Client: The target is the addiction module HigA family antidote from Novispirillum itersonii.

Target sequence: MTDAIDLPPPAPEHPGTVLRMEYLDPMGLSGNALAMALRVPPPRISELLRGRRGVTADTALRLGRYFGTGPELWMALQAAYDLHQVAPAVKAGITAEVPSAFGDDKATRKAHAKAIRRRLAAFTDAL

Starting binder: SEAEFEAQYQRMRKGLRKLVERYQPQIEKALEEGDLEEAERLLTLFEYYGKIRLRNFRRFLEENQ

In silico complex, binder last:
Amino acid sequence: MTDAIDLPPPAPEHPGTVLRMEYLDPMGLSGNALAMALRVPPPRISELLRGRRGVTADTALRLGRYFGTGPELWMALQAAYDLHQVAPAVKAGITAEVPSAFGDDKATRKAHAKAIRRRLAAFTDAL
Amino acid sequence: SEAEFEAQYQRMRKGLRKLVERYQPQIEKALEEGDLEEAERLLTLFEYYGKIRLRNFRRFLEENQ
């Protein structure tokens, strides 16, 4: 048996990839069976799994109910994917032209970096 | 069977370790470069993928104990 679960690259996976790899494959559940269970047309699920359709709030609610995750997981995965799809140059342009309302001073940025390091360490220890 | 349990246990542990190996260096690199927005984005993803895998691992242990 091959290890079908590879880690995603640092870039976020499409929510459909997460659905397939973390839920359907381990459970032996087909996309058609999922669509029937969620009471949605099969193309909604097949296109999601292929990365051709995003997760809407309606789909997130159904997935959240069915898998016991809540809808927020699926919406967060979609949001992360959408933000990643924005080209780095476009993101940099926005940062250059839109000021921070709360400041970019050295002390504020240092505190934020420290908080990120604390969260990283805490979560890594929890794994 | 016991062999199947051990194999799946090791696969899930490896998945968790690989997730750390993939995300931690990238987050540290972003922090070193002062790119706090990228560091935050990567950390958020790491936390979501990690929570998925940890929940699945815990469920696996509960269902086999």

Consultant: All the structures and outcomes here come from computation, and none has been measured in an assay.

Client: Is the binder's E33A mutant predicted to bind better than the starting design, worse, or the same?

Consultant: About the same. E33, on the binder's first helix, makes no lasting contact with the target, and neither does alanine. The starting design remains the baseline.

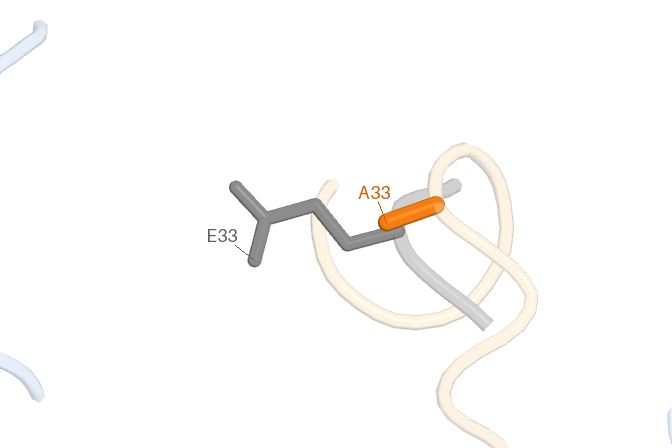
E33A, with the old side chain gray and the new one orange; target residues are blue in these close-ups, but none is near enough to appear here. Each close-up shows one of several predicted models, with close polar atoms joined by dashes; some don't hold up in repeat predictions, and the text doesn't count them.

Client: If the baseline acquires Y23F/E47N, which way would predicted binding move?

Consultant: Downward. Y23, on the first helix, hydrogen-bonds to the backbone of target P9 and rests against P10. E47, on the second, forms a salt bridge with target R119 and touches F123. The mutations remove the hydroxyl and the charge, but the mutant cannot be placed reliably on the target, and neither can be blamed alone.

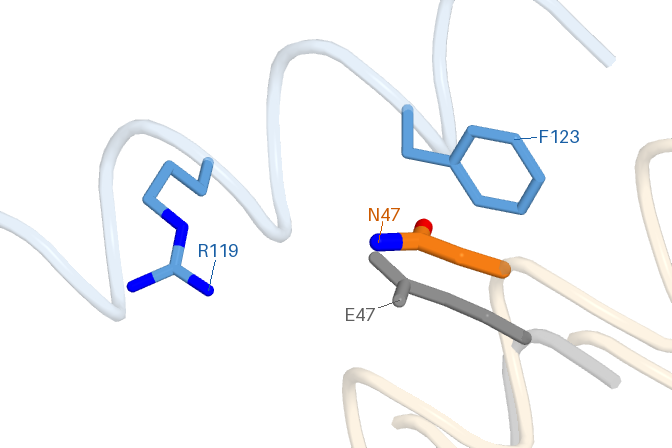
E47N with target R119 and F123.

Client: Does the E38L mutant bind more tightly in the model?

Consultant: No, predicted binding is essentially unchanged. Neither glutamate nor leucine at this second-helix position keeps hold of the target. Contacts shift elsewhere, with binder L45 trading target P12 for L77, to no net benefit.

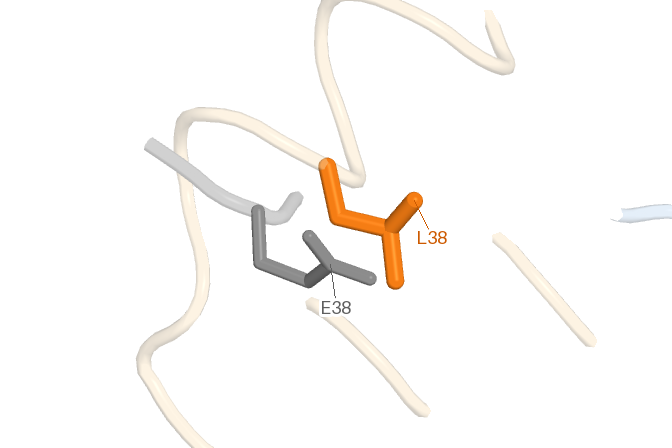
E38L, with no target residue close enough to draw.

Client: Say whether Y48V is expected to hurt or help binding.

Consultant: It helps in the prediction. Y48, on the second helix, lies against target L73 and A76; valine keeps L73 and meets L77 instead of A76. A compact hydrophobic side chain probably fits these leucines better than a long aromatic one. Y48V joins the baseline.

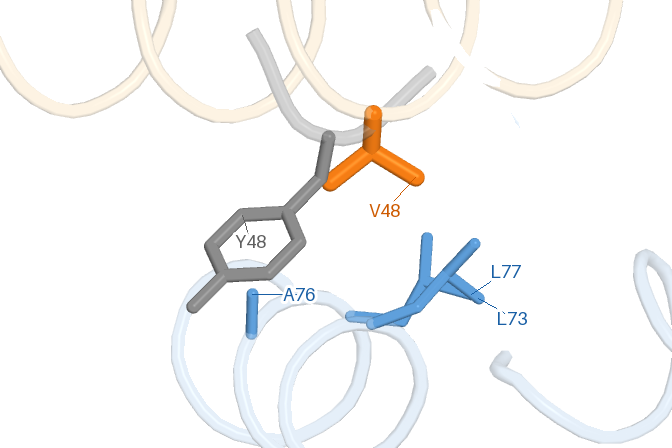
Y48V with target L73, A76 and L77.

Client: Is L54W predicted to be better, worse, or the same?

Consultant: Worse. L54, on the second helix, touches target L127, while tryptophan finds no stable partner. Binder R13 and L16 pick up L127, but F46 loses it and K51 loses target F123. The large ring may disturb how this end of the target helix sits.

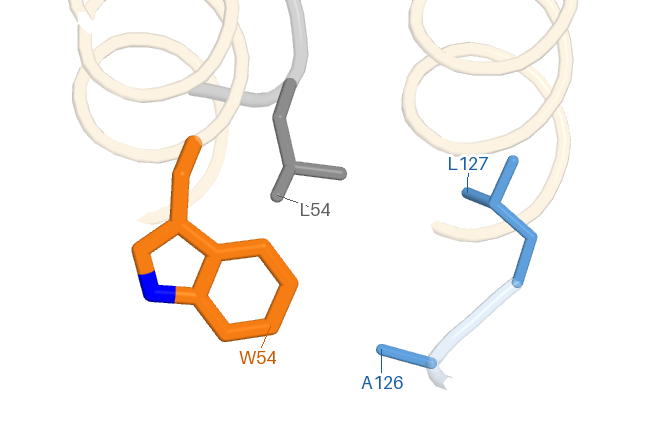
L54W with target A126 and L127.

Client: Where would K18R take predicted binding?

Consultant: Probably nowhere. In the current baseline, K18 on the first helix has no persistent target contact. Arginine keeps the charge and gains no partner.

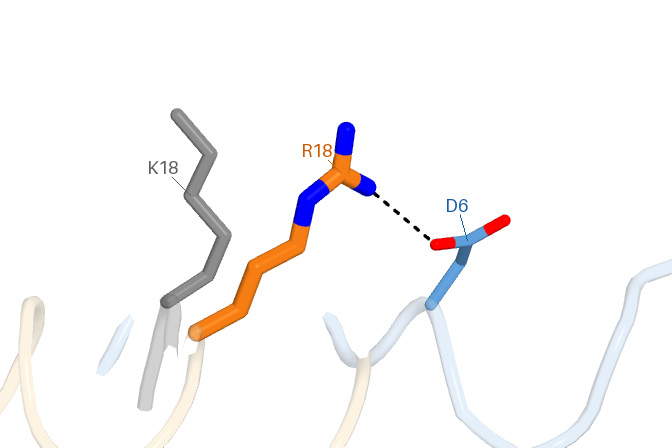
K18R with target D6.

Client: Is L43F expected to tighten binding?

Consultant: No, the prediction stays level. L43, on the second helix, nestles against target I116, R119 and L120. Phenylalanine exchanges I116 for F123, and binder L45 loses target A80. The site seems to accept either hydrophobic side chain.

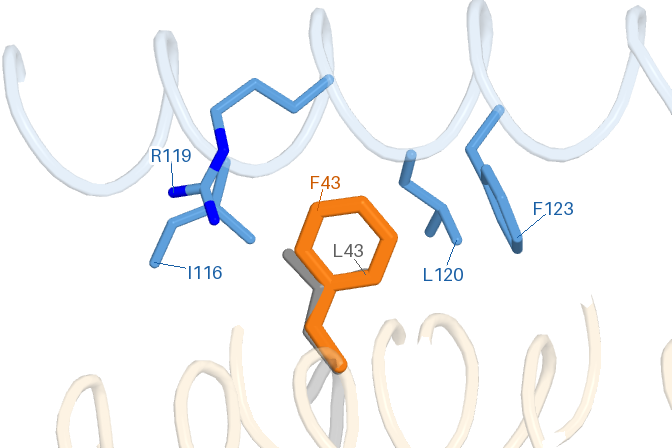
L43F with target I116, R119, L120 and F123.

Client: Does R22L/G34W hurt or help in the model?

Consultant: Neither. On the first helix, R22 touches target P10, whereas leucine touches P9. G34, in the loop between the helices, makes a backbone hydrogen bond to target R109; tryptophan instead leans on R109 and K110. The pair comes out even, though their separate effects are unknown.

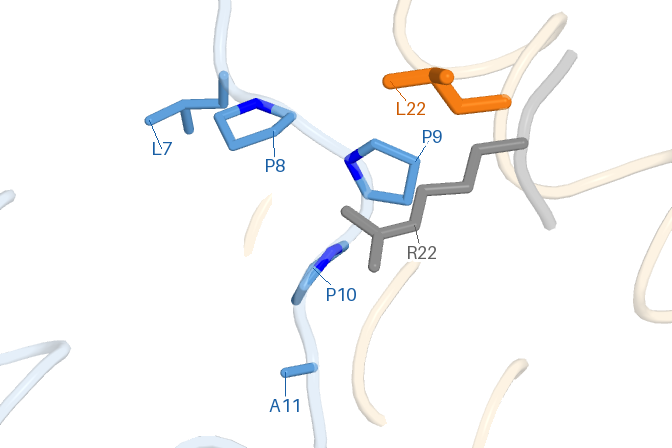
R22L with target L7, P8, P9, P10 and A11.

Client: How is A39Q predicted to compare with the baseline?

Consultant: Far worse. A39, on the second helix, sits against target I116, and the glutamine mutant has no dependable modelled placement. Alanine's methyl group probably fills a tight space that cannot take a longer, polar side chain.

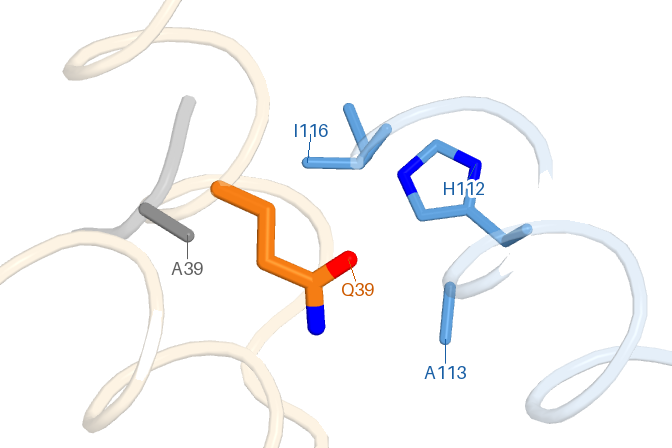
A39Q with target H112, A113 and I116.

Client: Suppose the baseline takes on R41Q. Which way does predicted binding go?

Consultant: It stays flat. R41, on the second helix, lies along target H84 and hydrogen-bonds to it. Glutamine loses that hold, and the salt bridge from binder R53 to target E22 also goes. Both appear dispensable in this design.

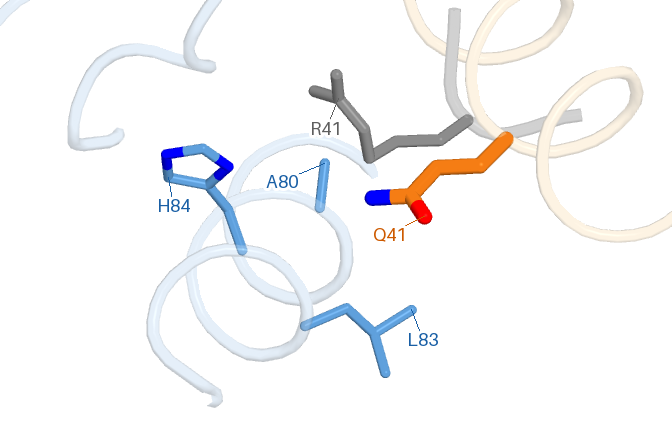
R41Q with target A80, L83 and H84.

Client: Would R22Q bind more tightly, by prediction?

Consultant: No, it is essentially unchanged. Arginine's contact with target P10 fades to a graze, binder Q26 picks up target P9, and binder R53 again loses its salt bridge. This baseline does not seem to need a charge at position 22.

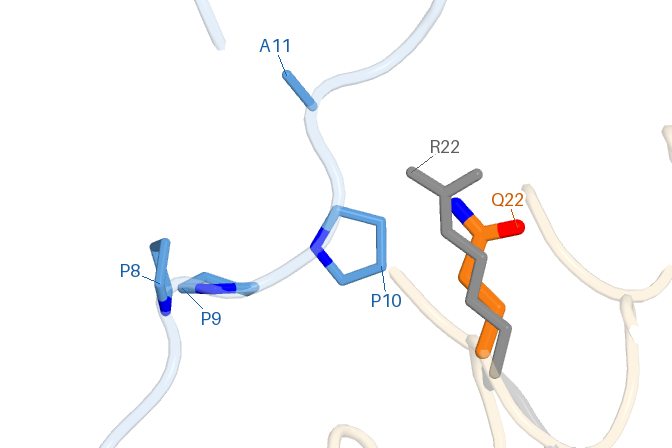
R22Q with target P8, P9, P10 and A11.

Client: Is L36Y expected to hurt or help?

Consultant: Neither. L36, at the start of the second helix, covers target R109, H112 and A113, and tyrosine extends to I116. Binder T44 gains a hydrogen bond to target R119, but G34 loses its bond to R109, and binder Q24 and E28 leave target L120. The gains and losses may cancel.

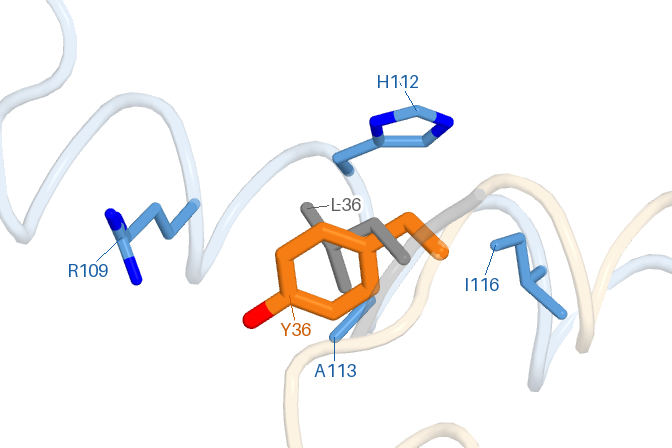
L36Y with target R109, H112, A113 and I116.

Client: Does the model make Q24Y better, worse, or the same?

Consultant: The same. Q24, on the first helix, touches target L120, and tyrosine also reaches T124. Covering more surface here brings no predicted gain.

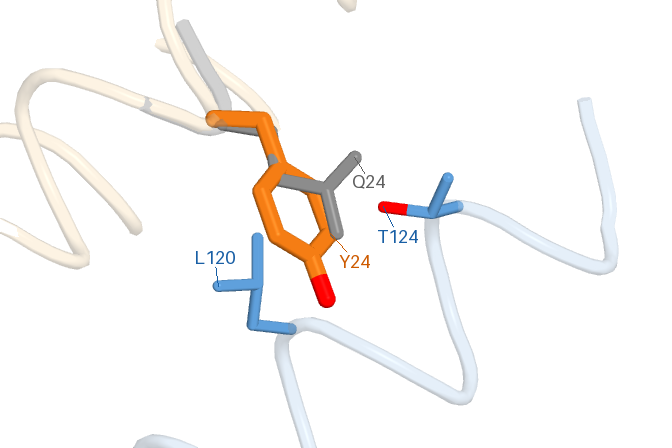
Q24Y with target L120 and T124.

Client: With E47D/R55Q, where would predicted binding head?

Consultant: It holds steady. On the second helix, the shorter aspartate keeps target F123 but loses the salt bridge to R119. Further along, R55 hydrogen-bonds to target Y23, whereas glutamine only brushes Y23, T69 and L73. Binder L16 and V20 gain target L127 as F46 loses it. Neither polar link looks essential, though other contacts may compensate.

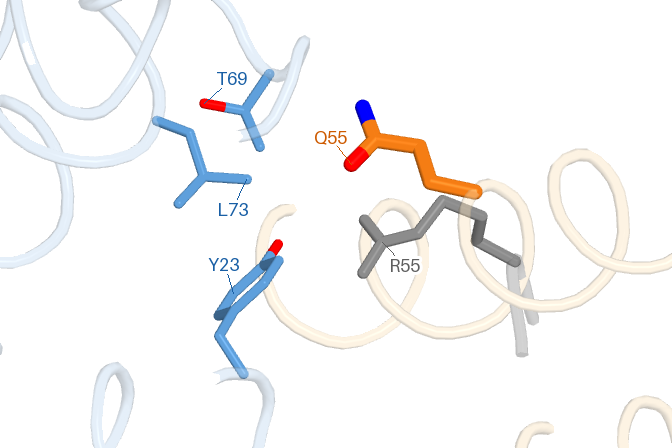
R55Q with target Y23, T69 and L73.

Client: Does R53K bind more tightly in the prediction?

Consultant: Yes, it is predicted to. Both side chains form a salt bridge from the second helix to target E22, so that contact does not explain the gain. Elsewhere, binder R22 and R41 gain hydrogen bonds to the backbone of target P8 and P10, while binder V20, Q24 and E28 lose contacts with target T124, L120 and R117. Lysine may let the binder settle toward the target's proline-rich stretch. The baseline now carries Y48V/R53K.

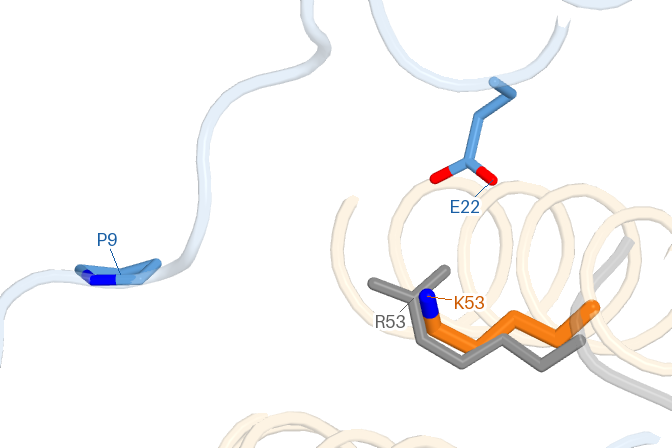
R53K with target P9 and E22.

Client: Does R22V help or hurt predicted binding?

Consultant: It hurts. In this baseline, R22 touches target L7 and P10 and hydrogen-bonds to the P8 backbone. Valine reaches only P9, and binder Y23 and Q26 lose P10. Glutamine, and leucine alongside G34W, were tolerated on the previous baseline, so arginine may matter more now, or short, beta-branched valine may suit this helix poorly.

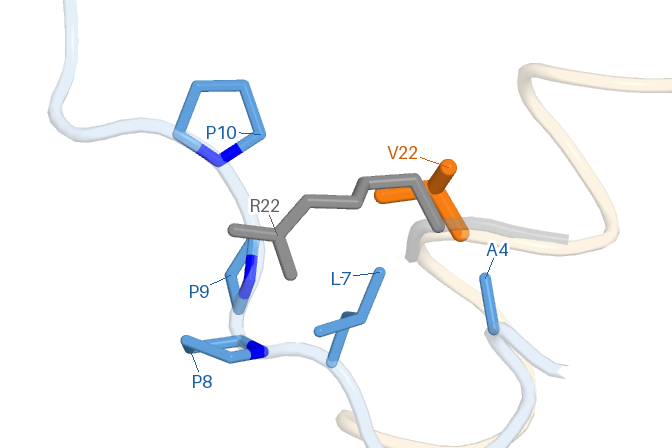
R22V with target A4, L7, P8, P9 and P10.

Client: Is L45I predicted to be better, worse, or the same?

Consultant: Far worse. L45, on the second helix, spans target P12 and A80, but isoleucine keeps only P12. Binder R22, Q26 and R41 lose hydrogen bonds to the target backbone, and R41 ends up near the like-charged target K91. The two side chains are equal in size, so branching next to the backbone probably spoils the fit.

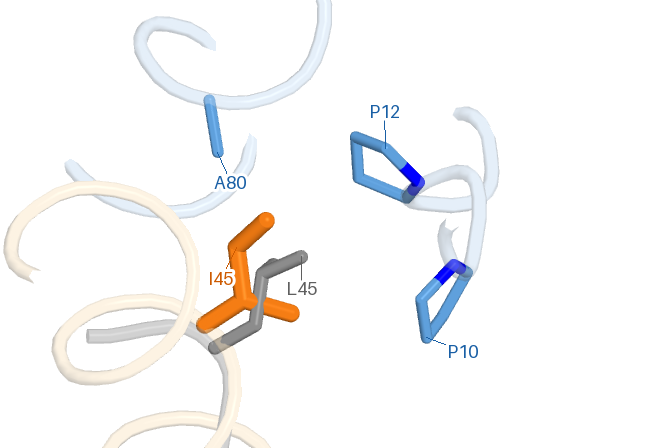
L45I with target P10, P12 and A80.

Client: Which way would E38D shift predicted binding?

Consultant: Downward. E38 now just grazes target P9, and aspartate holds nothing. Binder R41 loses its bond to the target P10 backbone, and K53 its salt bridge to target E22. Leucine was tolerated here earlier, so the cause may be aspartate's weak helix-forming tendency; the direct contacts say little.

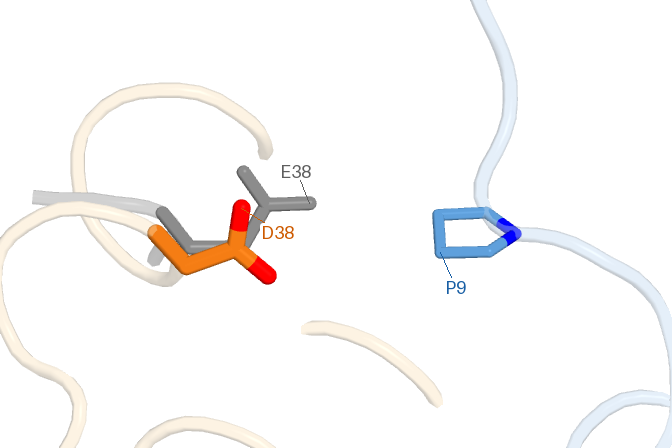
E38D with target P9.

Client: Is Q24E/Y49R expected to bind more tightly than the baseline?

Consultant: Yes, the prediction is tighter binding, and both mutations are kept. Position 24 only skims target L120 and T124, before and after. Y49, on the second helix, hydrogen-bonds to the target E13 backbone and touches L77; arginine makes only glancing contact with P12, V18 and L77. Binder R41 gains target A80, L83 and H84, while binder R22 and Y23 let go of P10. The mutated residues' own contacts do not explain the gain, and neither can take sole credit.

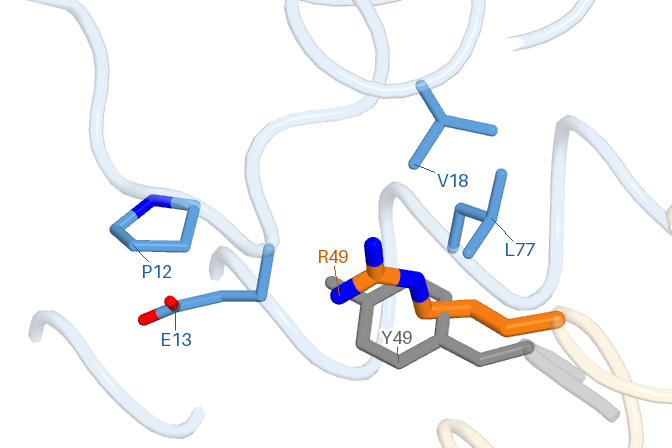
Y49R with target P12, E13, V18 and L77.

Client: Which design comes out best overall?

Consultant: The one carrying Q24E/Y48V/Y49R/R53K. It is predicted to bind far better than the starting design, with a confidently modelled interface.

Final sequence: SEAEFEAQYQRMRKGLRKLVERYEPQIEKALEEGDLEEAERLLTLFEVRGKIKLRNFRRFLEENQ

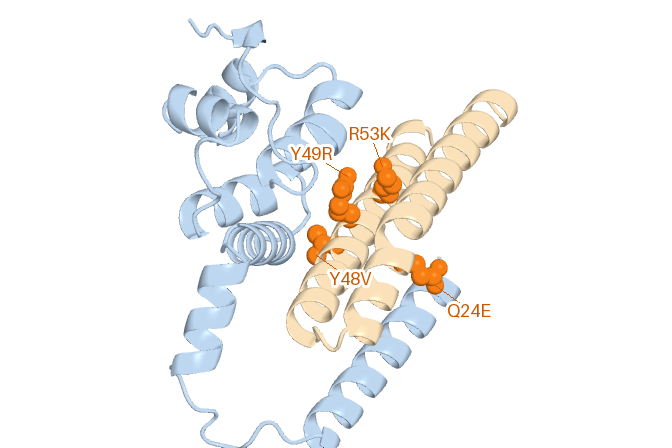
The final complex, with the target pale blue, the binder pale orange and the side chains that differ from the start as orange spheres.

Client: What does this target want from a binder?

Consultant: The predictions favor a close hydrophobic fit, mostly along the binder's second helix. Binder I27, L31, L36, A39, L43 and F46 cover the target helix running through A113, I116, L120 and F123. Position 39 appears to need a small side chain, while 36 and 43 accept aromatics without gain. Further across the interface, the model prefers leucine at 45 against target A80 and compact valine at 48 against L73 and L77, with binder I52 resting on target E22 and Y23.

Polar contacts surround these patches. Binder E40 and E47 pair with target R119, R41 bonds to target H84, and R55, N56 and R59 bond to the target backbone. Lysine is favored over arginine at 53, opposite target E22, and glutamate at 24 with arginine at 49 is favored as a pair. Several polar links, including those of binder 41, 47 and 55, can be lost at no predicted cost in the mutants concerned.

The predictions argue most strongly against glutamine at 39 and isoleucine at 45, and also against tryptophan at 54, valine at 22, aspartate at 38 and the Y23F/E47N pair. Added bulk or contact area alone brings no predicted gain, and even a conservative swap can matter where the fit seems close.